Residue replacements in a minibinder against the response regulator Rcp1

The surface that the binder covered on Rcp1, a response regulator from Rhodobacterales, was formed by helices and their adjoining loops. It combined a hydrophobic patch of phenylalanine, proline and methionine with charged arginine and aspartate side chains. All structures and effects on binding described here were inferred by computation, and none was measured.

Target sequence: MSSRDKVVYVIDDDRMDRKFAERIINRSQMFENLELFDGPLAAMQFIQDGGRPPELIFLDINMPPISGFEFLERYADQIQAMDPVPVVVIVSTTVNPADLERAAKFPLVKKFLCKPLSPDHLAEAASLLH

Starting minibinder, 90 residues: SFEEIYKKAEEVVKEFGSEELLEAMKEQYELAKENEKIAKLFSVFLKQEPKDRQELKEDIEYFLYLLEKRFPGYKKPIEEAKKLLELVNQ

Predicted complex (target, then binder):
């Protein structure tokens, strides 16, 4: 129940992956405040326009023109300045050692998960809030 | 276990699925038992607990999407997922 009021962002350029994430998140009833973006610049614009900033971000890696890692590299300071600081969970089609090593360099990233998202993944992410 | 996950999913689908749909689900399960990559993907599908045919249809559509995107050469799992989609539409 404590996570229901939290704002969750899904940032993923694949329409089918976004649709599925929306559905599984809504079915879980863990989160009532979900925003979907087809890229990280759209998410930052939403915040700049007065949208509620996130407490949890599911972030895809492979997104043209700005990848998930490029987003983190460019915007880590802005994200770190948020109150509370968002938890970032990377989601990817595959989990490879190079991406795991790169993700470990970002303190904001608390989990690296393999798509598709599952109810267990949502429970893990929710446990990181608070 | 994979078998326990399958049996739970089968019980959920029994509430609104046809016998033909349940038979097609079992065929996909048998294919998945022989391939760890397919089994992992099918397990995510099996855990969704759809409440009605529309939710099940959406789960099947995404499962088929992922099969075609990630495993395009696995013709039998793809054919069986297409059969699931046809049967959920009646």
């Amino acid at each position: 129940m404590s996570s229901r009021d939290k704002v969750v962002y899904v940032i993923d350029d694949d329409r089918m992956d976004r649709k599925f994430a929306e559905r599984i998140i809504n079915r879980s009833q863990m989160f009532e405040n979900l925003e979907l973006f087809d890229g990280p610049l759209a998410a930052m614009q939403f915040i700049q326009d007065g949208g509620r900033p996130p407490e949890l971000i599911f972030l895809d890696i492979n997104m043209p023109p700005i990848s998930g890692f490029e987003f983190l590299e460019r915007y880590a300071d802005q994200i770190q300045a948020m109150d509370p600081v968002p938890v970032v969970v990377i989601v990817s089609t595959t989990v490879n050692p190079a991406d795991l090593e790169r993700a470990a360099k970002f303190p904001l990233v608390k989990k690296f998960l393999c798509k598709p998202l599952s109810p267990d993944h949502l429970a893990e992410a929710a446990s990181l809030l608070h | 276990s994979f078998e326990e996950i399958y049996k739970k999913a089968e019980e959920v689908v029994k509430e609104f699925g046809s016998e033909e749909l349940l038979e097609a689900m079992k065929e996909q399960y048998e294919l998945a038992k022989e391939n760890e990559k397919i089994a992992k993907l099918f397990s995510v599908f099996l855990k969704q607990e759809p409440k009605d045919r529309q939710e099940l249809k959406e789960d099947i559509e995404y499962f088929l999407y992922l099969l075609e995107k990630r495993f395009p050469g696995y013709k039998k799992p793809i054919e069986e997922a297409k059969k699931l989609l046809e049967l959920v539409n009646q």

At the outset, helix 3 of the binder placed Leu41 and Val44 against target Pro116. A loop led on to helix 4, whose acidic residues faced target Arg23 and Arg27, and whose Tyr62 and Tyr65 lay by target Met16. Each mutant was made from, and compared with, the best design so far, termed the parent. Its replacements were kept only if the modelled interface improved.

The first mutant combined L41V with R70Q, and the modelled interface deteriorated. The shorter valine lost the packing on target Pro116, while glutamine, on helix 4, stayed against target Thr93 but lacked arginine's hydrogen bond to the backbone of target Lys115. Either loss could have been responsible.

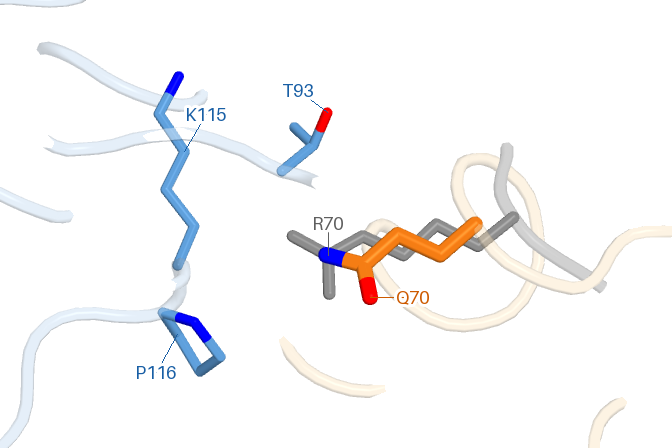
R70Q beside target Thr93, Lys115 and Pro116, with the old side chain in gray, the new one in orange and target residues in blue. Only one of the repeated predictions is pictured each time, with dashes for its possible hydrogen bonds; the text follows the consensus of the predictions, so the two can differ.

With Y62L, the modelled interface deteriorated sharply. The tyrosine had rested against target Met16, Asp17, Phe20 and Pro116 and hydrogen-bonded to Asp17, whereas the leucine mutant could not be placed reliably. Hydrophobicity without the ring and hydroxyl was apparently insufficient.

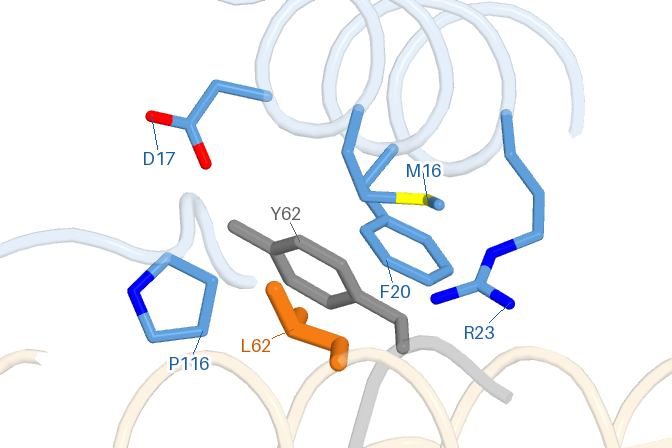
Y62L among target Met16, Asp17, Phe20, Arg23 and Pro116.

Y62R also caused a large deterioration, leaving no dependable model of the complex. Arginine could in principle pair with target Asp17, but a flexible, charged chain was probably a poor substitute for a ring against target Phe20 and Pro116.

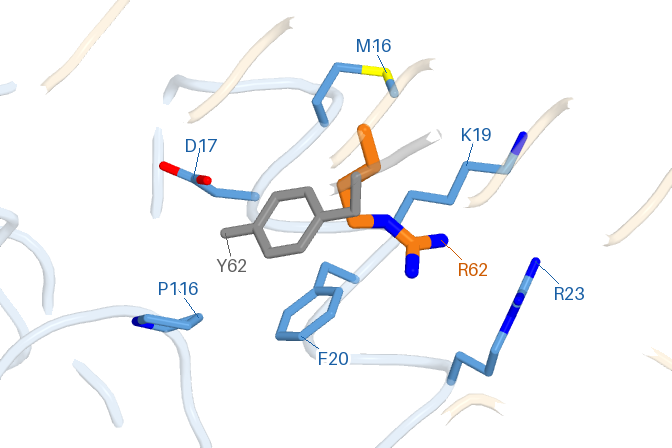
Y62R with target Met16, Asp17, Lys19, Phe20, Arg23 and Pro116.

One helical turn further along, Y65L made the modelled interface deteriorate severely. Tyrosine had hydrogen-bonded to target Asp14 and lain against both it and Met16. With leucine, whose side chain cannot donate that bond, the binder's position became uncertain.

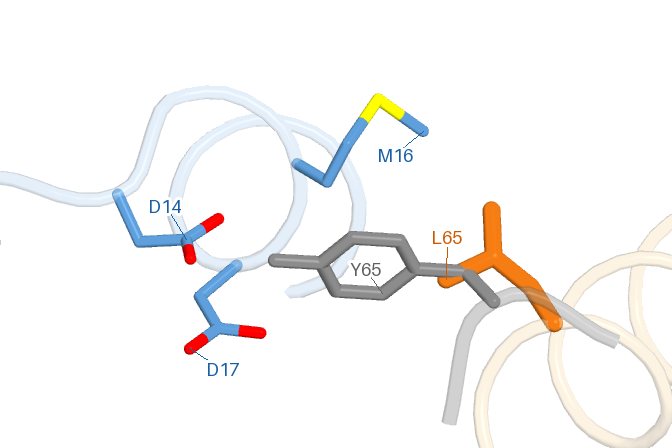
Y65L near target Asp14, Met16 and Asp17.

The charge reversal R70E left the modelled interface about as good as the parent's and was not kept. Glutamate retained contact with target Thr93 but lost the bond to the target's Lys115 backbone, while binder Gln48 gained contacts with target Leu117 and Ser118. A positive charge at position 70 therefore seemed dispensable.

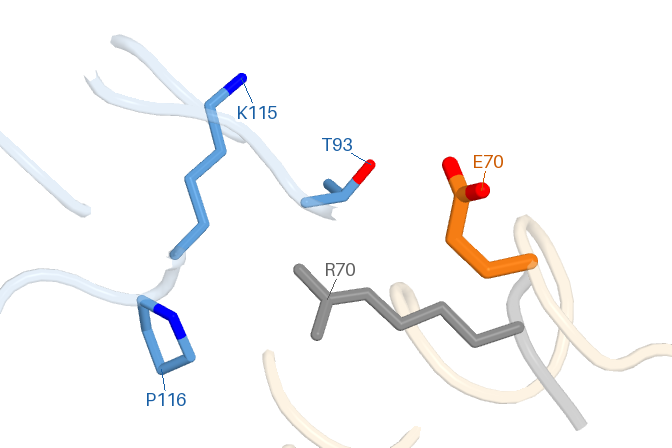
R70E beside target Thr93, Lys115 and Pro116.

The modelled interface deteriorated with Y62H, though less than with leucine or arginine. Histidine still touched target Phe20 and Pro116 but no longer reached Met16 or Asp17. A smaller aromatic ring appeared to perform only part of tyrosine's role.

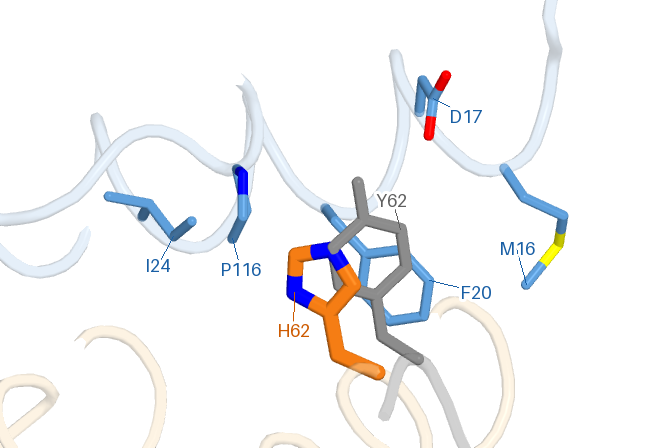
Y62H among target Met16, Asp17, Phe20, Ile24 and Pro116.

Y62P brought a steep deterioration, and the complex could not be modelled with confidence. Proline removed both the ring and the hydroxyl that had bonded to target Asp17 and, lacking a backbone amide hydrogen, may also have distorted helix 4.

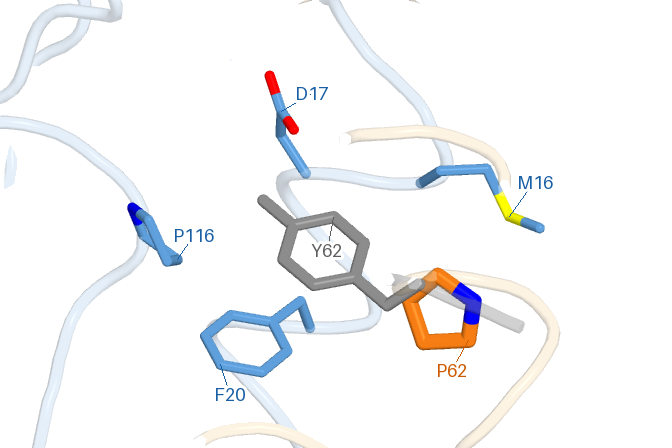
Y62P with target Met16, Asp17, Phe20 and Pro116.

In the loop between helices 3 and 4, E49P improved the modelled interface, and this mutant became the parent. Glutamate had made no persistent contact, whereas proline took part in a backbone hydrogen bond with target Arg27. Binder Val44 and Phe45 now met target Phe20 in place of binder Gln48. Proline may have stiffened the loop in a shape that seated helix 3 more closely.

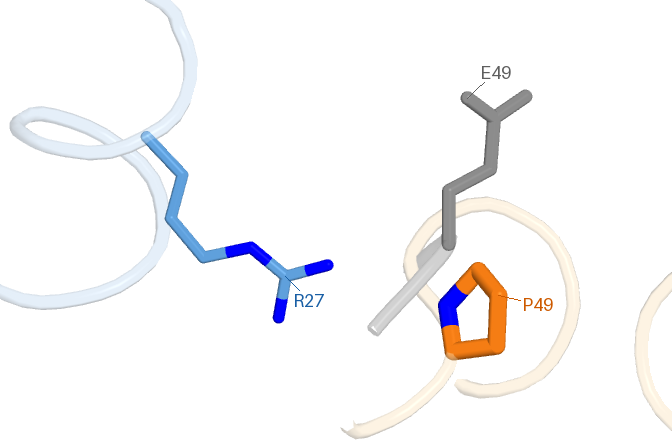
E49P beside target Arg27.

When P49S followed, the modelled interface deteriorated. Serine did not maintain the bond to target Arg27, and binder Gln48 returned to target Phe20 as binder Phe45 left it. This partial reversal suggested that proline's rigidity had mattered beyond the mere removal of glutamate.

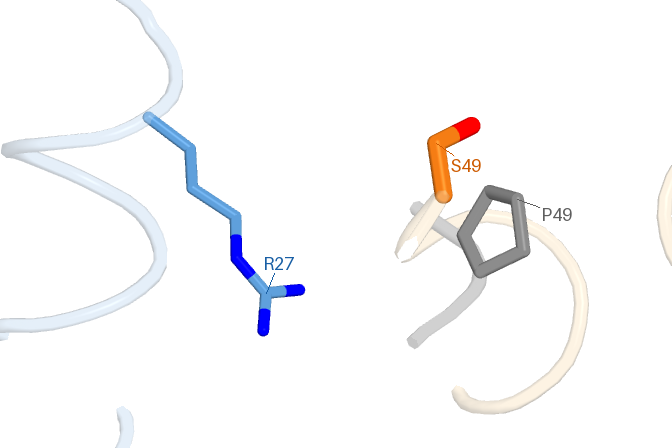
P49S beside target Arg27.

F45I, on helix 3, made no appreciable difference to the modelled interface, so the parent was retained. Isoleucine lay against target Phe20 as phenylalanine had, implying that this hydrophobic contact did not require a ring.

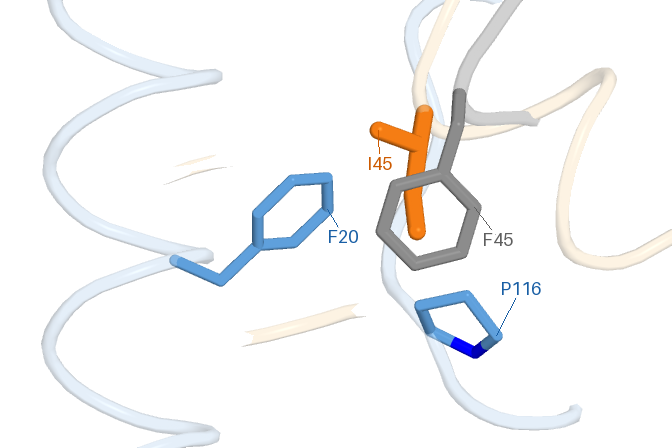
F45I near target Phe20 and Pro116.

The loop replacement K51E improved the modelled interface and was carried forward with Pro49. Lysine had held a positive charge close to target Arg27; glutamate preserved the packing and formed a salt bridge. Turning repulsion into attraction was the likely benefit, although binder Tyr65 lost its hydrogen bond to target Asp14.

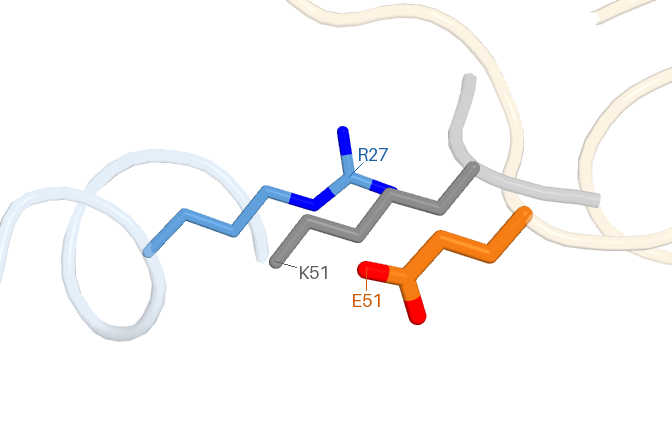
K51E beside target Arg27.

With E55N, on helix 4, the modelled interface deteriorated greatly. Glutamate had formed salt bridges with target Arg23 and Arg27, but neutral asparagine made only a backbone hydrogen bond with Arg23. The binder shifted, and its Leu41 and Val44 left target Pro116, suggesting that this charge had helped to keep the interface in register.

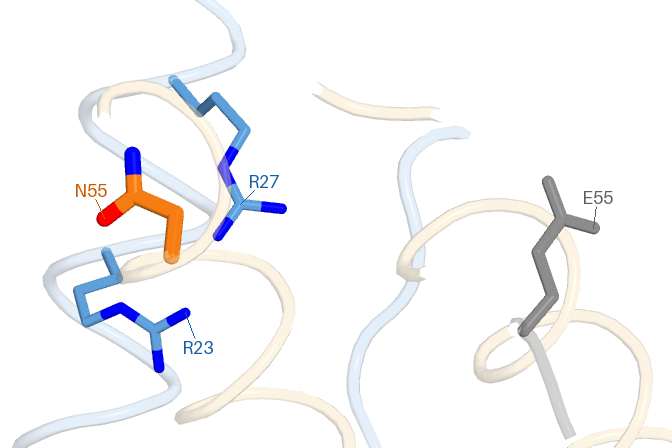
E55N near target Arg23 and Arg27, with the parent superimposed on the new pose.

V44I added a single carbon to helix 3, and the modelled interface deteriorated. Both side chains touched target Phe20, Pro116 and Ser118, so the contacts did not explain the result.

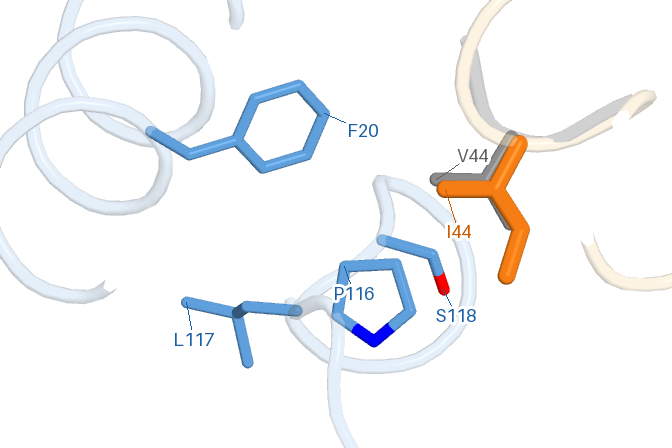
V44I among target Phe20, Pro116, Leu117 and Ser118.

Together, Q48S and R70M produced a large improvement in the modelled interface, and both joined Pro49 and Glu51 in the parent. In the loop, serine kept glutamine's packing on target Ile24 and Pro119, while the hydrogen bond with target Arg27 now involved the backbone. Methionine only grazed target Thr93 and Lys115, where arginine had packed and hydrogen-bonded. Binder Lys47 gained contact with target Pro119 and binder Glu58 with target Arg23, although the hydrogen bond from binder Pro49 and the salt bridge from binder Glu51 to target Arg27 disappeared. The gain could not be assigned to either replacement alone.

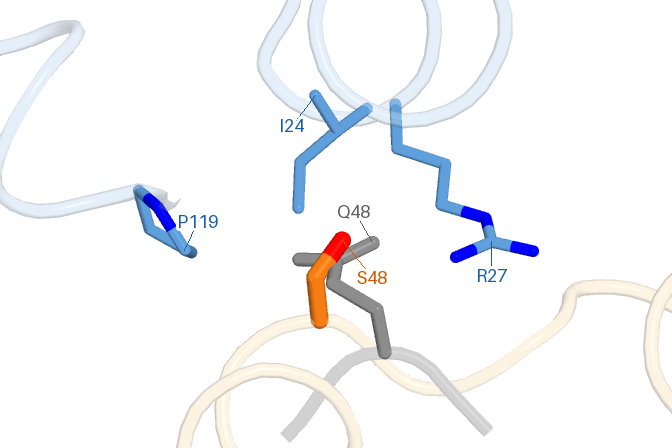
Q48S with target Ile24, Arg27 and Pro119.

K47R conserved a positive charge on helix 3, but the modelled interface deteriorated sharply. Lysine had lain against target Pro119 and formed a salt bridge with target Asp120. Arginine sustained neither contact, and binder Leu41 and Val44 came away from target Pro116. Its broader charged group may not have fitted the site.

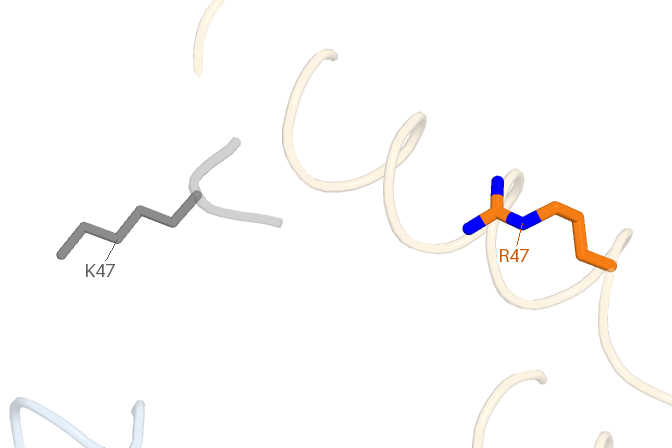
K47R with the parent superimposed on the new pose and no target residue near enough to be drawn.

A large deterioration also followed P50Q. This loop proline had only brushed target Arg27, yet with glutamine, which made no lasting contact, the binder moved and its Val44 left target Phe20 and Pro116. Proline had probably contributed through the shape of the loop.

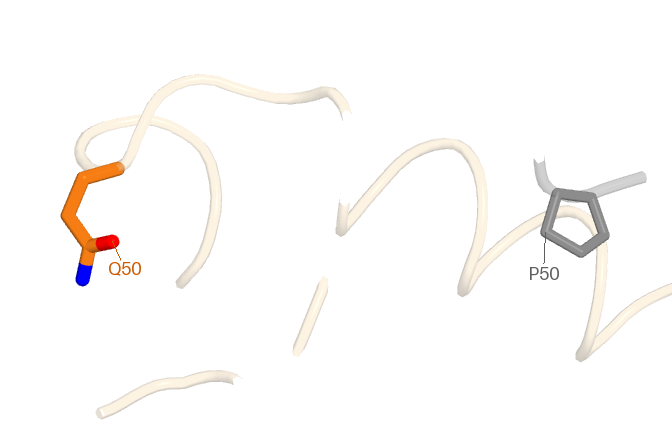
P50Q with the parent superimposed on the new pose and no target residue within drawing range.

In the mutant carrying Y62K and Y65K, the modelled interface deteriorated severely, and no reliable arrangement emerged. Although lysines complement target Asp14 and Asp17 in charge, they apparently could not replace the tyrosines' hydrogen bonds and broad packing over the hydrophobic patch.

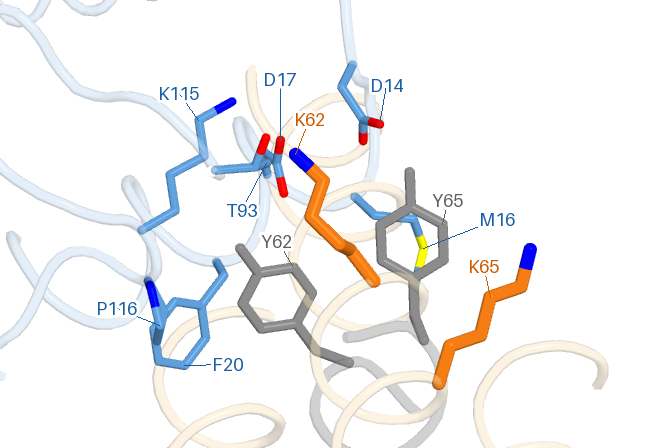
Y62K and Y65K superimposed on the parent's pose, with target Asp14, Met16, Asp17, Phe20, Thr93, Lys115 and Pro116.

L41A caused the modelled interface to deteriorate. Alanine scarcely reached target Pro116, on which leucine had rested, and binder Lys47 and Ser48 lost contact with target Pro119. Like the earlier valine, it was probably too short for this position on helix 3.

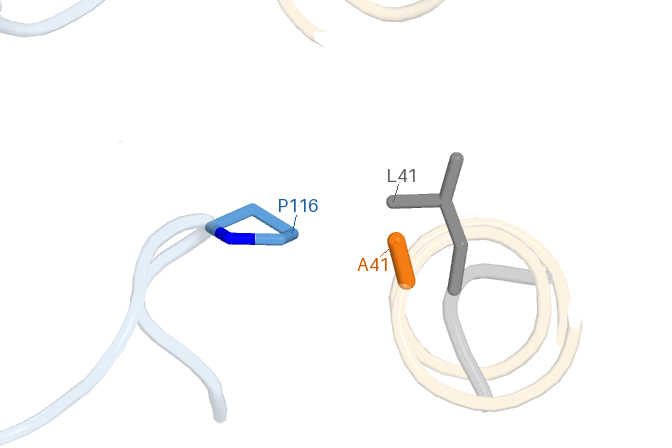
L41A beside target Pro116.

With S48D and M70L combined, the modelled interface deteriorated greatly. Aspartate formed salt bridges with target Arg23 and Arg27 but lost serine's packing on target Pro119 and its backbone bond with Arg27. Leucine settled against target Thr93, which methionine had only grazed. The added charge may have drawn the loop away from target Pro119, although the effects of the two replacements were not separated.

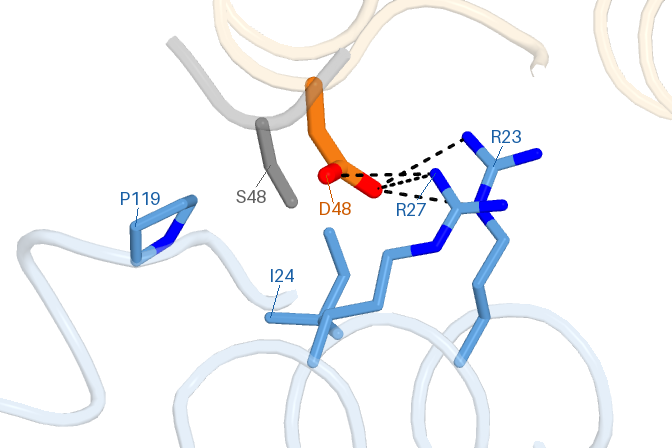
S48D among target Arg23, Ile24, Arg27 and Pro119.

The best design overall therefore carried Q48S, E49P, K51E and R70M. Its modelled interface was greatly improved over that of the starting design and was predicted with confidence.

Final sequence: SFEEIYKKAEEVVKEFGSEELLEAMKEQYELAKENEKIAKLFSVFLKSPPEDRQELKEDIEYFLYLLEKMFPGYKKPIEEAKKLLELVNQ

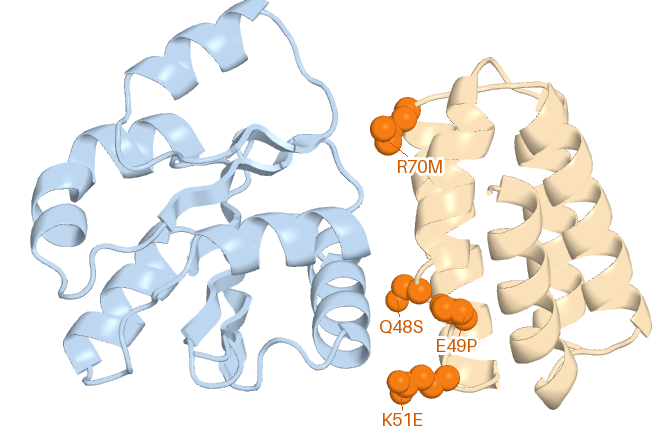
The whole final complex, with the target in pale blue, the binder in pale orange and the side chains that differ from the start as orange spheres.

Taken together, the predictions favored a binder with tyrosines at positions 62 and 65, packed on the hydrophobic patch and hydrogen-bonded to target Asp17 and Asp14, respectively. On helix 3 they favored Leu41 and Val44 against target Pro116, a hydrophobic residue at 45 against target Phe20, and Lys47 paired with target Asp120. Target Arg23 and Arg27 were best met by acidic residues, Glu55 and Glu51 in particular, accompanied by the untested Glu58 and Asp59. The binder's loop did best with prolines at 49 and 50 and, in combination with Met70, serine at 48; position 70 itself needed no positive charge. The predictions argued against replacing either tyrosine, shortening residue 41, enlarging residue 44 or 47, neutralizing residue 55, loosening the loop or placing a positive charge beside target Arg27. Additional salt bridges did not by themselves guarantee a better modelled interface.